Target: UspA domain protein from Shewanella.

Target sequence: MGTHDILCPIDFSETSTHALGYAVEMASLYKVNIRLLNVMSLPNVAPDFGIVINGPTEQFQDPEAYANDKIKQIVAEVREQMPRGLMVHTNVRSGGVVEQILEEADEQKVGMIVIASNGLTGLSHLLNPNVAEAIANQAKCPVLVVK

Starting binder sequence: SELVILVYNGKVLELDAKIVMEAFKIVQEVPEADDFSLIKEAIERMRKLGMTQKELKLFISGLRDLFRSLDEDKEKIFEEFERELN

Predicted complex (target, then binder):
């Protein structure tokens, strides 16, 4: 039954939040749930200090707690925009961003992925044109790329 | 002026975000698959937004897949949209 959620990967950037706005509008219109996913990009071979610099001390000390706190803030905003009968699911994964997004989509049998592709520069490598293209080419469901 | 790209089964549709969102609204207004006049009207409204025949076919096919196995009644609506477009 989870084949109708709209999956929206977020990296806490303005562009990912902008893409989420379209996901929320579509979910409200078609009365389907939203699934928010953050992928902590922690490569197995080395620490990646370039992933996010916005909150360096807290993020490096407890990355999952940092991500969960940022997600709670976003959920509060999304809740204000969505009908009460629709759910906002959240998850945090770690690993390769393309792999983890596709695994979440497959495991939850999502009906659509809404993902940002523009505006991401040096400070966040998670959602960029290469990631969006890879998701669009490999996903088993429709993908809406917000430029 | 803001573009979105819908990708489905290796097919790519690039449109103005306002057009895509309005098209979603137009399609949602069709309540049942046997409302053939509403389906024809919806198609014409989307054409007036500037969507080409190719863009309409891709858009509807993507929506049909979104609702496949999720909501049989809605999937039938998109099947009728496809029939009318072909």
């Amino acid at each position: 039954m989870g084949t109708h959620d709209i999956l929206c990967p977020i990296d806490f950037s303005e562009t990912s939040t902008h893409a989420l706005g379209y996901a929320v509008e579509m979910a409200s219109l078609y009365k389907v749930n939203i699934r928010l996913l953050n992928v902590m990009s922690l490569p197995n071979v080395a620490p990646d200090f370039g992933i996010v610099i916005n909150g360096p001390t807290e993020q490096f000390q407890d990355p999952e707690a940092y991500a969960n706190d940022k997600i709670k803030q976003i959920v509060a905003e999304v809740r204000e925009q969505m009908p009460r009968g629709l759910m906002v699911h959240t998850n945090v994964r770690s690993g390769g961003v393309v792999e983890q997004i596709l695994e979440e989509a497959d495991e939850q049998k999502v009906g659509m992925i809404v993902i940002a592709s523009n505006g991401l520069t040096g400070l966040s490598h998670l959602l960029n044109p290469n990631v969006a293209e890879a998701i669009a080419n490999q996903a088993k469901c429709p993908v809406l790329v917000v430029k | 002026s803001e573009l979105v790209i819908l990708v489905y089964n290796g097919k790519v549709l690039e449109l103005d975000a306002k057009i895509v969102m309005e098209a979603f609204k137009i399609v949602q207004e069709v309540p049942e698959a046997d409302d053939f006049s509403l389906i024809k009207e919806a198609i014409e409204r989307m054409r007036k937004l500037g969507m080409t025949q190719k863009e309409l076919k891709l858009f509807i096919s993507g929506l049909r897949d979104l609702f496949r196995s999720l909501d049989e009644d809605k999937e039938k609506i998109f099947e009728e949209f496809e029939r009318e477009l072909n």

Every structure and outcome below comes from computational prediction, and none has been measured in an assay.

## Variant 1: Met21Ser

Met21, in the binder's first helix, lies against target Tyr22, Glu25 and Met26. With serine here, the design is a far poorer predicted binder, and the starting sequence remains the baseline.

The variant cannot be placed reliably on the target, so there are no new contacts to read. Serine is short and polar, and probably leaves empty the space that methionine's long, flexible side chain fills.

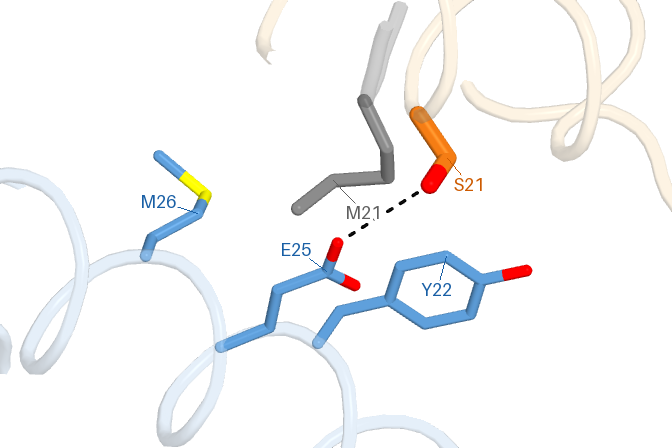
Binder Met21Ser beside target Tyr22, Glu25 and Met26, with the old side chain gray, the new one orange and target residues blue. Only one of the repeated predictions is pictured each time, with dashes for its possible hydrogen bonds; only those that persist from model to model count as bonds in the text.

## Variant 2: Leu3Arg/Lys25Arg

Leu3, in the binder's first strand, pairs its backbone with that of target Lys147. Binder Lys25, in the first helix, forms a salt bridge with target Glu25 and touches Leu29. The predicted effect is positive, and both mutations enter the baseline.

The arginines keep these interactions. Elsewhere, binder Gln28 gains a backbone hydrogen bond to target Tyr30, and binder Asp65 meets target Pro142. Arginine's broad charged group may suit the target glutamate, but the contacts do not show which mutation helps.

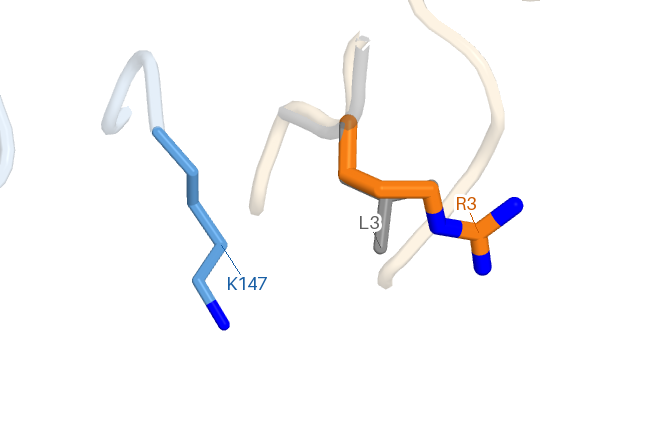
Binder Leu3Arg next to target Lys147.

## Variant 3: Ile5Ala/Leu63Gln

Binder Ile5, in the first strand, bonds backbone to backbone with target Val145 and leans on Lys147. Leu63, in the binder's third helix, touches target Tyr30. This variant is a better predicted binder and becomes the baseline.

Ala5 keeps the strand pairing but gives up target Lys147, while Gln63 hydrogen-bonds to target Tyr30. Binder Phe24 and Gln28 lose their backbone bonds to that tyrosine, and binder Tyr8 reaches target Cys141. An amide may be a better partner than leucine for the tyrosine's hydroxyl, though the alanine could also contribute.

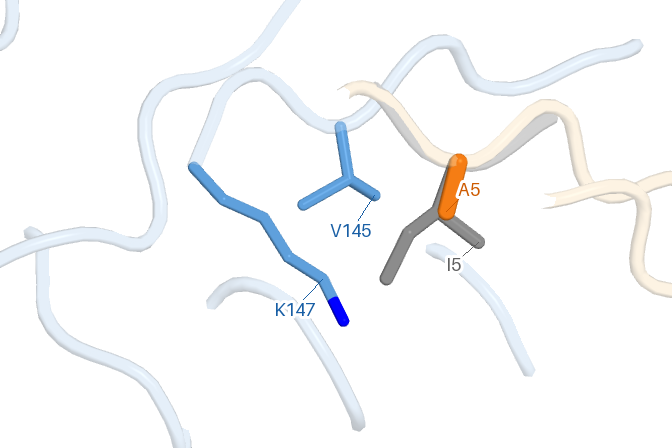
Binder Ile5Ala with target Val145 and Lys147.

## Variant 4: Phe24Met

Phe24, in the binder's first helix, rests on target Met26 and Tyr30. Methionine leaves predicted binding about the same and is not kept.

Met24 touches the same residues, while binder Tyr8 loses target Cys141. A flexible nonpolar chain seems able to stand in for the aromatic ring.

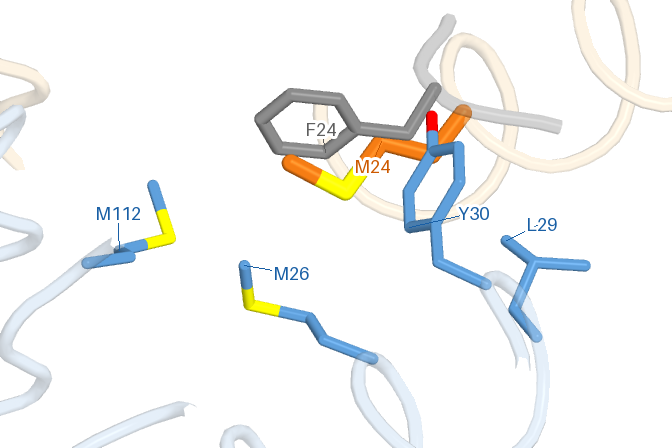
Binder Phe24Met among target Met26, Leu29, Tyr30 and Met112.

## Variant 5: Leu70Ile

Leu70, in the binder's third helix, contacts target His4. The predicted effect of isoleucine is neutral, so the baseline stands.

Ile70 still meets the histidine. Binder Leu66 shifts from target Pro142 to Met112, and binder Arg25 loses target Leu29. The two isomers probably offer much the same nonpolar surface to this target loop.

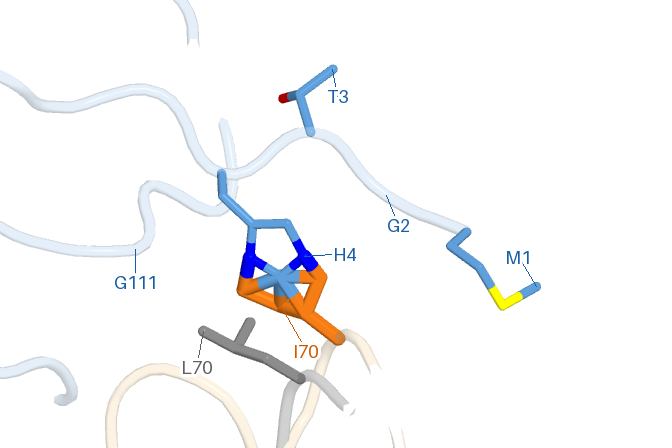
Binder Leu70Ile near target Met1 through His4 and Gly111.

## Variant 6: Glu2Ile/Ser69Trp

Glu2, in the binder's opening loop, lies against target His18 and Tyr22 and hydrogen-bonds to both. Binder Ser69, in the third helix, only grazes target Met1. The pair makes no clear difference to predicted binding, and neither mutation is retained.

Ile2 stays against both rings without the hydrogen bonds. Trp69 spreads over target Gly111, Lys140, Cys141 and Pro142, with hydrogen bonds to His4 and the Lys140 backbone. A gain at one site may offset a loss at the other, or neither may matter much.

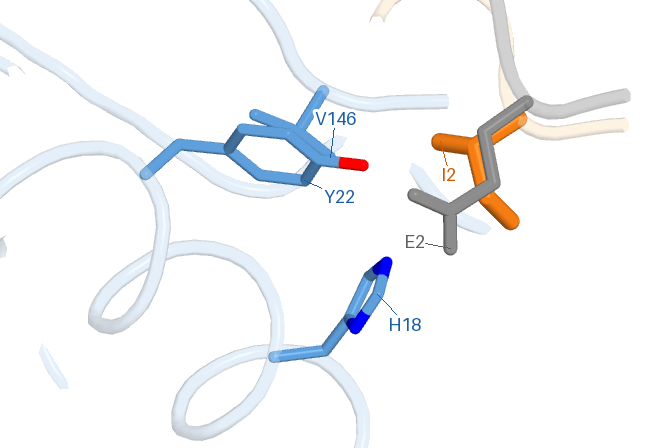
Binder Glu2Ile with target His18, Tyr22 and Val146.

## Variant 7: Glu2Asn/Met21Tyr

Binder Glu2 hydrogen-bonds to target His18 and Tyr22, and binder Met21 sits against target Tyr22, Glu25 and Met26. The predicted effect is strongly negative, and the baseline is unchanged.

No dependable arrangement of the complex emerges. Since Glu2 was replaced without evident cost in variant 6, suspicion falls on binder Tyr21, whose rigid ring may not fit where methionine bends. The pair does not isolate it, however.

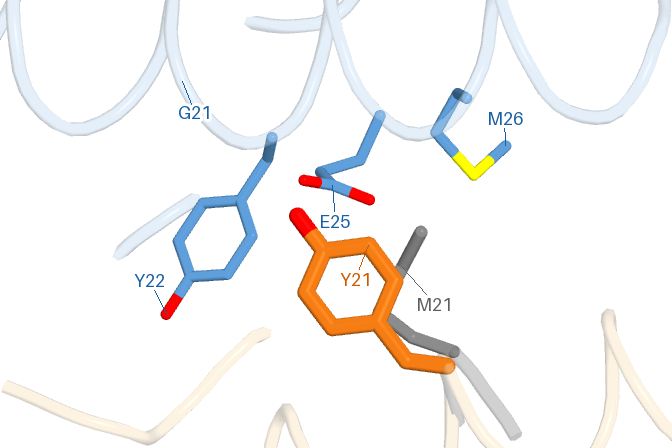
Binder Met21Tyr beside target Gly21, Tyr22, Glu25 and Met26.

## Variant 8: Arg3Met/Leu70Gln

Binder Arg3 pairs with target Lys147 through the backbone, and binder Leu70 touches target His4. The variant is neither a better nor a poorer predicted binder and is set aside.

Both contacts survive. Backbone pairing needs no particular side chain, which may explain the tolerance at position 3, and glutamine appears long enough to take leucine's place against the histidine.

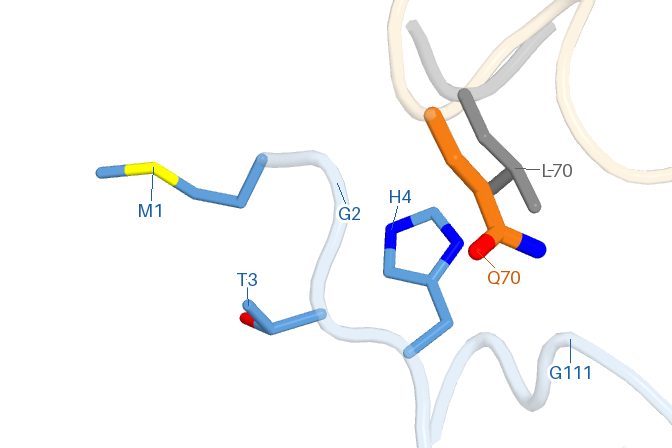
Binder Leu70Gln near target Met1 through His4 and Gly111.

## Variant 9: Glu14Gln/Met21Asn

Glu14, in the binder's second strand, forms a salt bridge with target Lys147, while binder Met21 meets the target helix at Tyr22, Glu25 and Met26. Together the mutations give a far poorer predicted binder, and both are dropped.

The modelled placement is too uncertain to interpret. Glutamine removes the charge needed for the salt bridge, and asparagine is short and polar, like the serine in variant 1. The change at position 21 could be enough to explain the decline, but the lost charge may add to it.

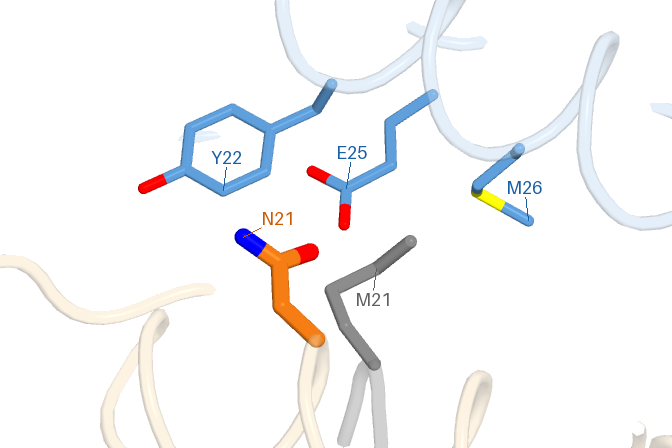
Binder Met21Asn with target Tyr22, Glu25 and Met26.

## Variant 10: Arg3Tyr/Val7Phe

Both positions lie in the binder's first strand. Arg3 pairs with the backbone of target Lys147, and Val7 pairs with that of target Val143 while touching Ala136. Predicted binding holds level, and the baseline stays.

The backbone bonds persist, and Phe7 additionally reaches target Val145. The extra surface brings no evident benefit in this pair, which suggests that strand pairing matters more here than side-chain size.

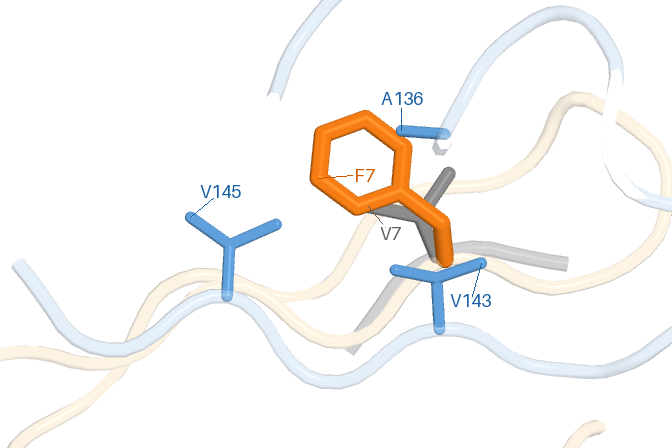
Binder Val7Phe beside target Ala136, Val143 and Val145.

## Variant 11: Met21Arg/Gln28Ile

Along the binder's first helix, Met21 touches target Tyr22, Glu25 and Met26, and Gln28 touches target Leu29 and Tyr30. The predicted effect is roughly nil, so neither mutation goes forward.

Arg21 keeps target Tyr22, loses Met26 and forms a salt bridge with Glu25. Ile28 retains only target Tyr30. Arginine's long, flexible stem probably imitates part of methionine, with the salt bridge perhaps making up the rest, although compensation by Ile28 cannot be excluded.

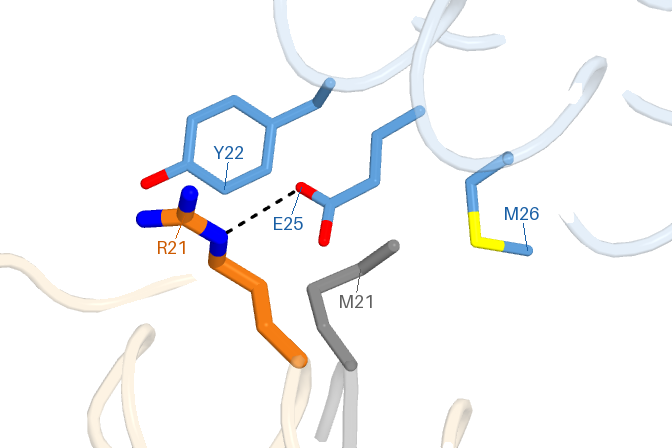
Binder Met21Arg with target Tyr22, Glu25 and Met26.

## Variant 12: Phe24Val

Valine replaces the binder's Phe24 ring, which lies on target Met26 and Tyr30. The result is a comparable predicted binder, and phenylalanine stays in the baseline.

Val24 maintains both contacts and adds target Leu29, while binder Leu66 moves from target Pro142 to Tyr30. This site seems to accept nonpolar side chains of quite different sizes.

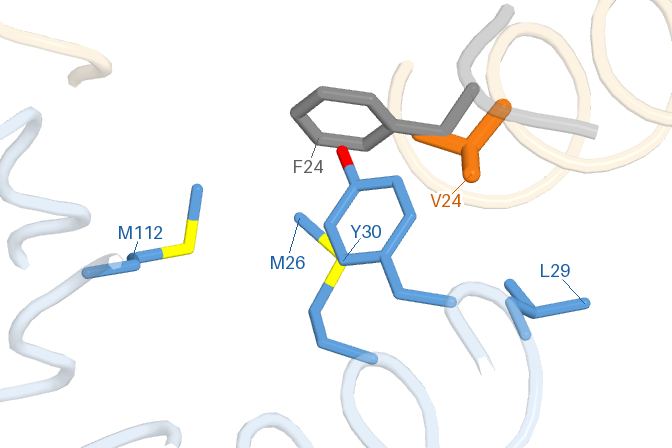
Binder Phe24Val among target Met26, Leu29, Tyr30 and Met112.

## Variant 13: Val4Leu/Met21Lys

Val4, in the binder's first strand, sits against target Leu144 and Val146. Binder Met21 contacts target Tyr22, Glu25 and Met26. Here the predicted effect is negative, and the baseline holds.

Leu4 keeps its partners and adds target Tyr22. Lys21 also touches that tyrosine and forms a salt bridge with target Glu25, but loses Met26. Binder Arg25 loses its own bridge to the glutamate, which it kept in variant 11. Lysine may therefore displace a charge pair without adding one, or the larger Leu4 may crowd the tyrosine.

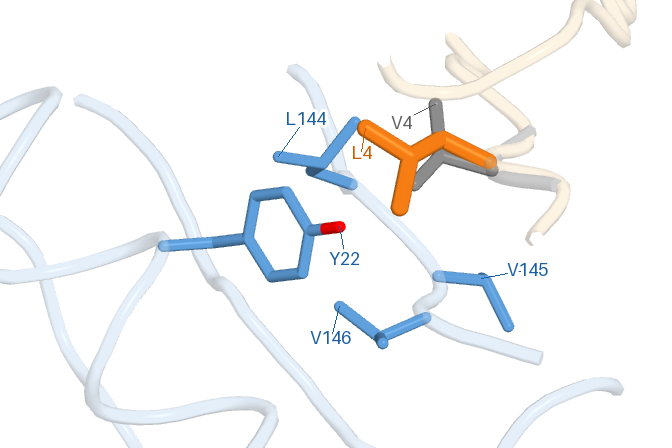
Binder Val4Leu with target Tyr22, Leu144, Val145 and Val146.

## Variant 14: Asp71Gly

Asp71, in the loop after the binder's third helix, has no consistent contact with the target. Glycine yields a better predicted binder, which becomes the baseline.

Gly71 itself only brushes target His4. Nearby, binder Ser69 gains a backbone hydrogen bond to that histidine, and binder Leu66 gains target Tyr30 and Met112. Binder Phe24 loses target Tyr30, and binder Tyr8 loses target Cys141. Glycine allows backbone angles that other residues resist, so it may let the end of the helix settle against the target.

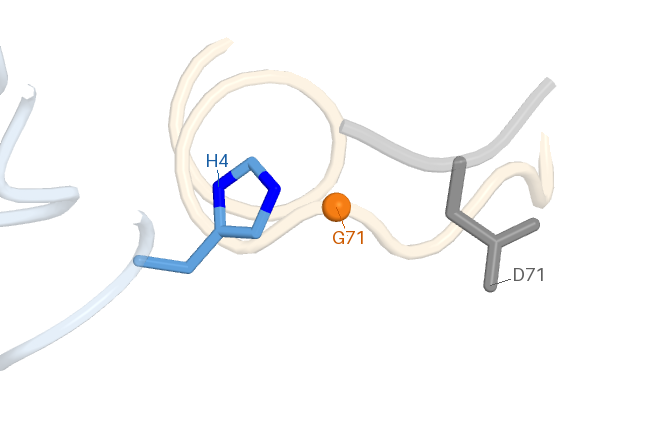
Binder Asp71Gly near target His4, with the old binder superimposed on the new pose.

## Variant 15: Tyr8Leu/Gln28Phe

Tyr8, in the binder's first strand, touches target Pro142, and binder Gln28 lies against target Leu29 and Tyr30. Predicted binding is essentially unchanged, and the mutations are not adopted.

Leu8 and Phe28 keep those partners. Binder Gly71 gains a backbone hydrogen bond to target His4, while binder Leu70 loses target Val32. Both mutated sites may simply need enough bulk to cover their neighbours.

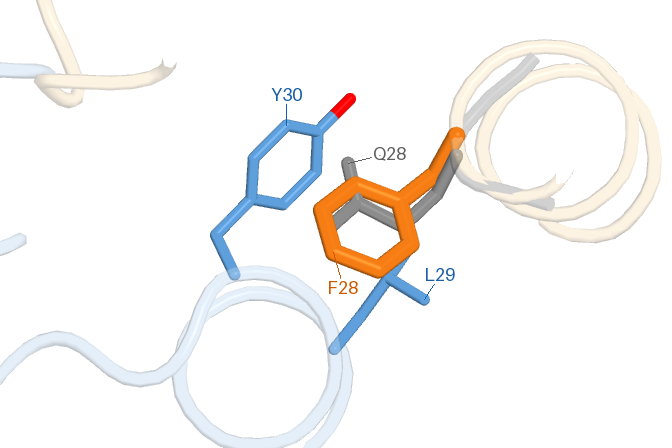
Binder Gln28Phe beside target Leu29 and Tyr30.

## Variant 16: Phe24Leu

In the current baseline, binder Phe24 rests on target Met26 alone. Leucine has a neutral predicted effect and is not carried forward.

Leu24 preserves that contact. Binder Gln28 trades its contact with target Tyr30 for a hydrogen bond to the Leu29 backbone, and the backbone bond to target His4 passes from binder Ser69 to Leu70. As with methionine and valine, nonpolar character appears sufficient at position 24.

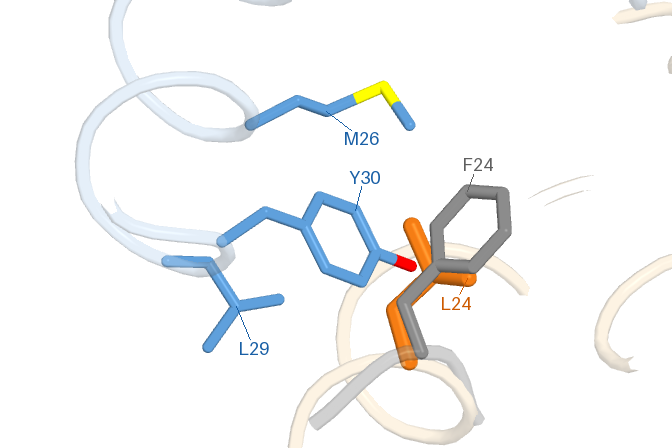
Binder Phe24Leu with target Met26, Leu29 and Tyr30.

## Final design

The best design is variant 14, which carries Leu3Arg/Ile5Ala/Lys25Arg/Leu63Gln/Asp71Gly. It is a far better predicted binder than the start, and its interface is modelled with confidence.

Final binder sequence: SERVALVYNGKVLELDAKIVMEAFRIVQEVPEADDFSLIKEAIERMRKLGMTQKELKLFISGQRDLFRSLGEDKEKIFEEFERELN

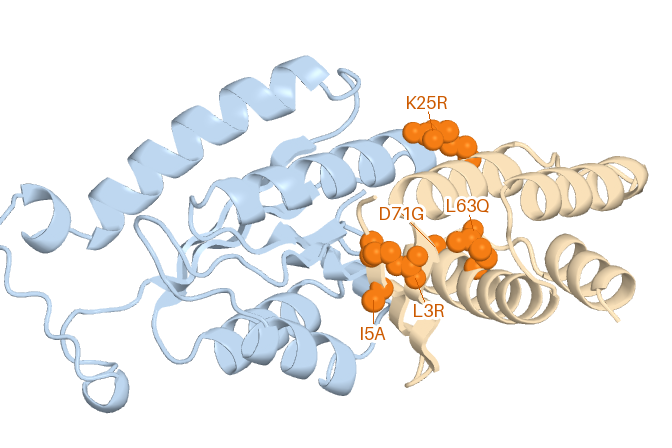
The whole final complex, with the target pale blue, the binder pale orange and side chains that differ from the start as orange spheres.

## What this target wants from a binder

The predictions favor a binder strand whose backbone, at positions 3, 5 and 7, pairs with target Lys147, Val145 and Val143. Side chains at those positions can vary. Between them, nonpolar Val4 and Leu6 cover target Leu144, and nearby binder Glu14 offers a negative charge to target Lys147, although its value is never tested alone.

On the binder's first helix, position 21 appears the most sensitive. The predictions favor a long, flexible side chain against target Tyr22, with methionine also reaching Met26 and arginine tolerated alongside Gln28Ile. Serine is the clearest residue to avoid there. Asparagine, tyrosine and, less severely, lysine are suspect, each from a paired mutation. Position 24 accepts every nonpolar residue tried against target Met26, and binder Arg25 supplies a positive partner for target Glu25.

Around the binder's third helix, the favored design has glutamine at 63 hydrogen-bonding to target Tyr30, nonpolar residues at 66, 67 and 70 around that ring, and glycine at 71 in the following loop. Of the retained mutations, only that glycine is shown to improve predicted binding by itself. Variants with larger aromatic residues at binder positions 7, 28 or 69 bring no predicted gain, so added bulk alone is not something the predictions reward.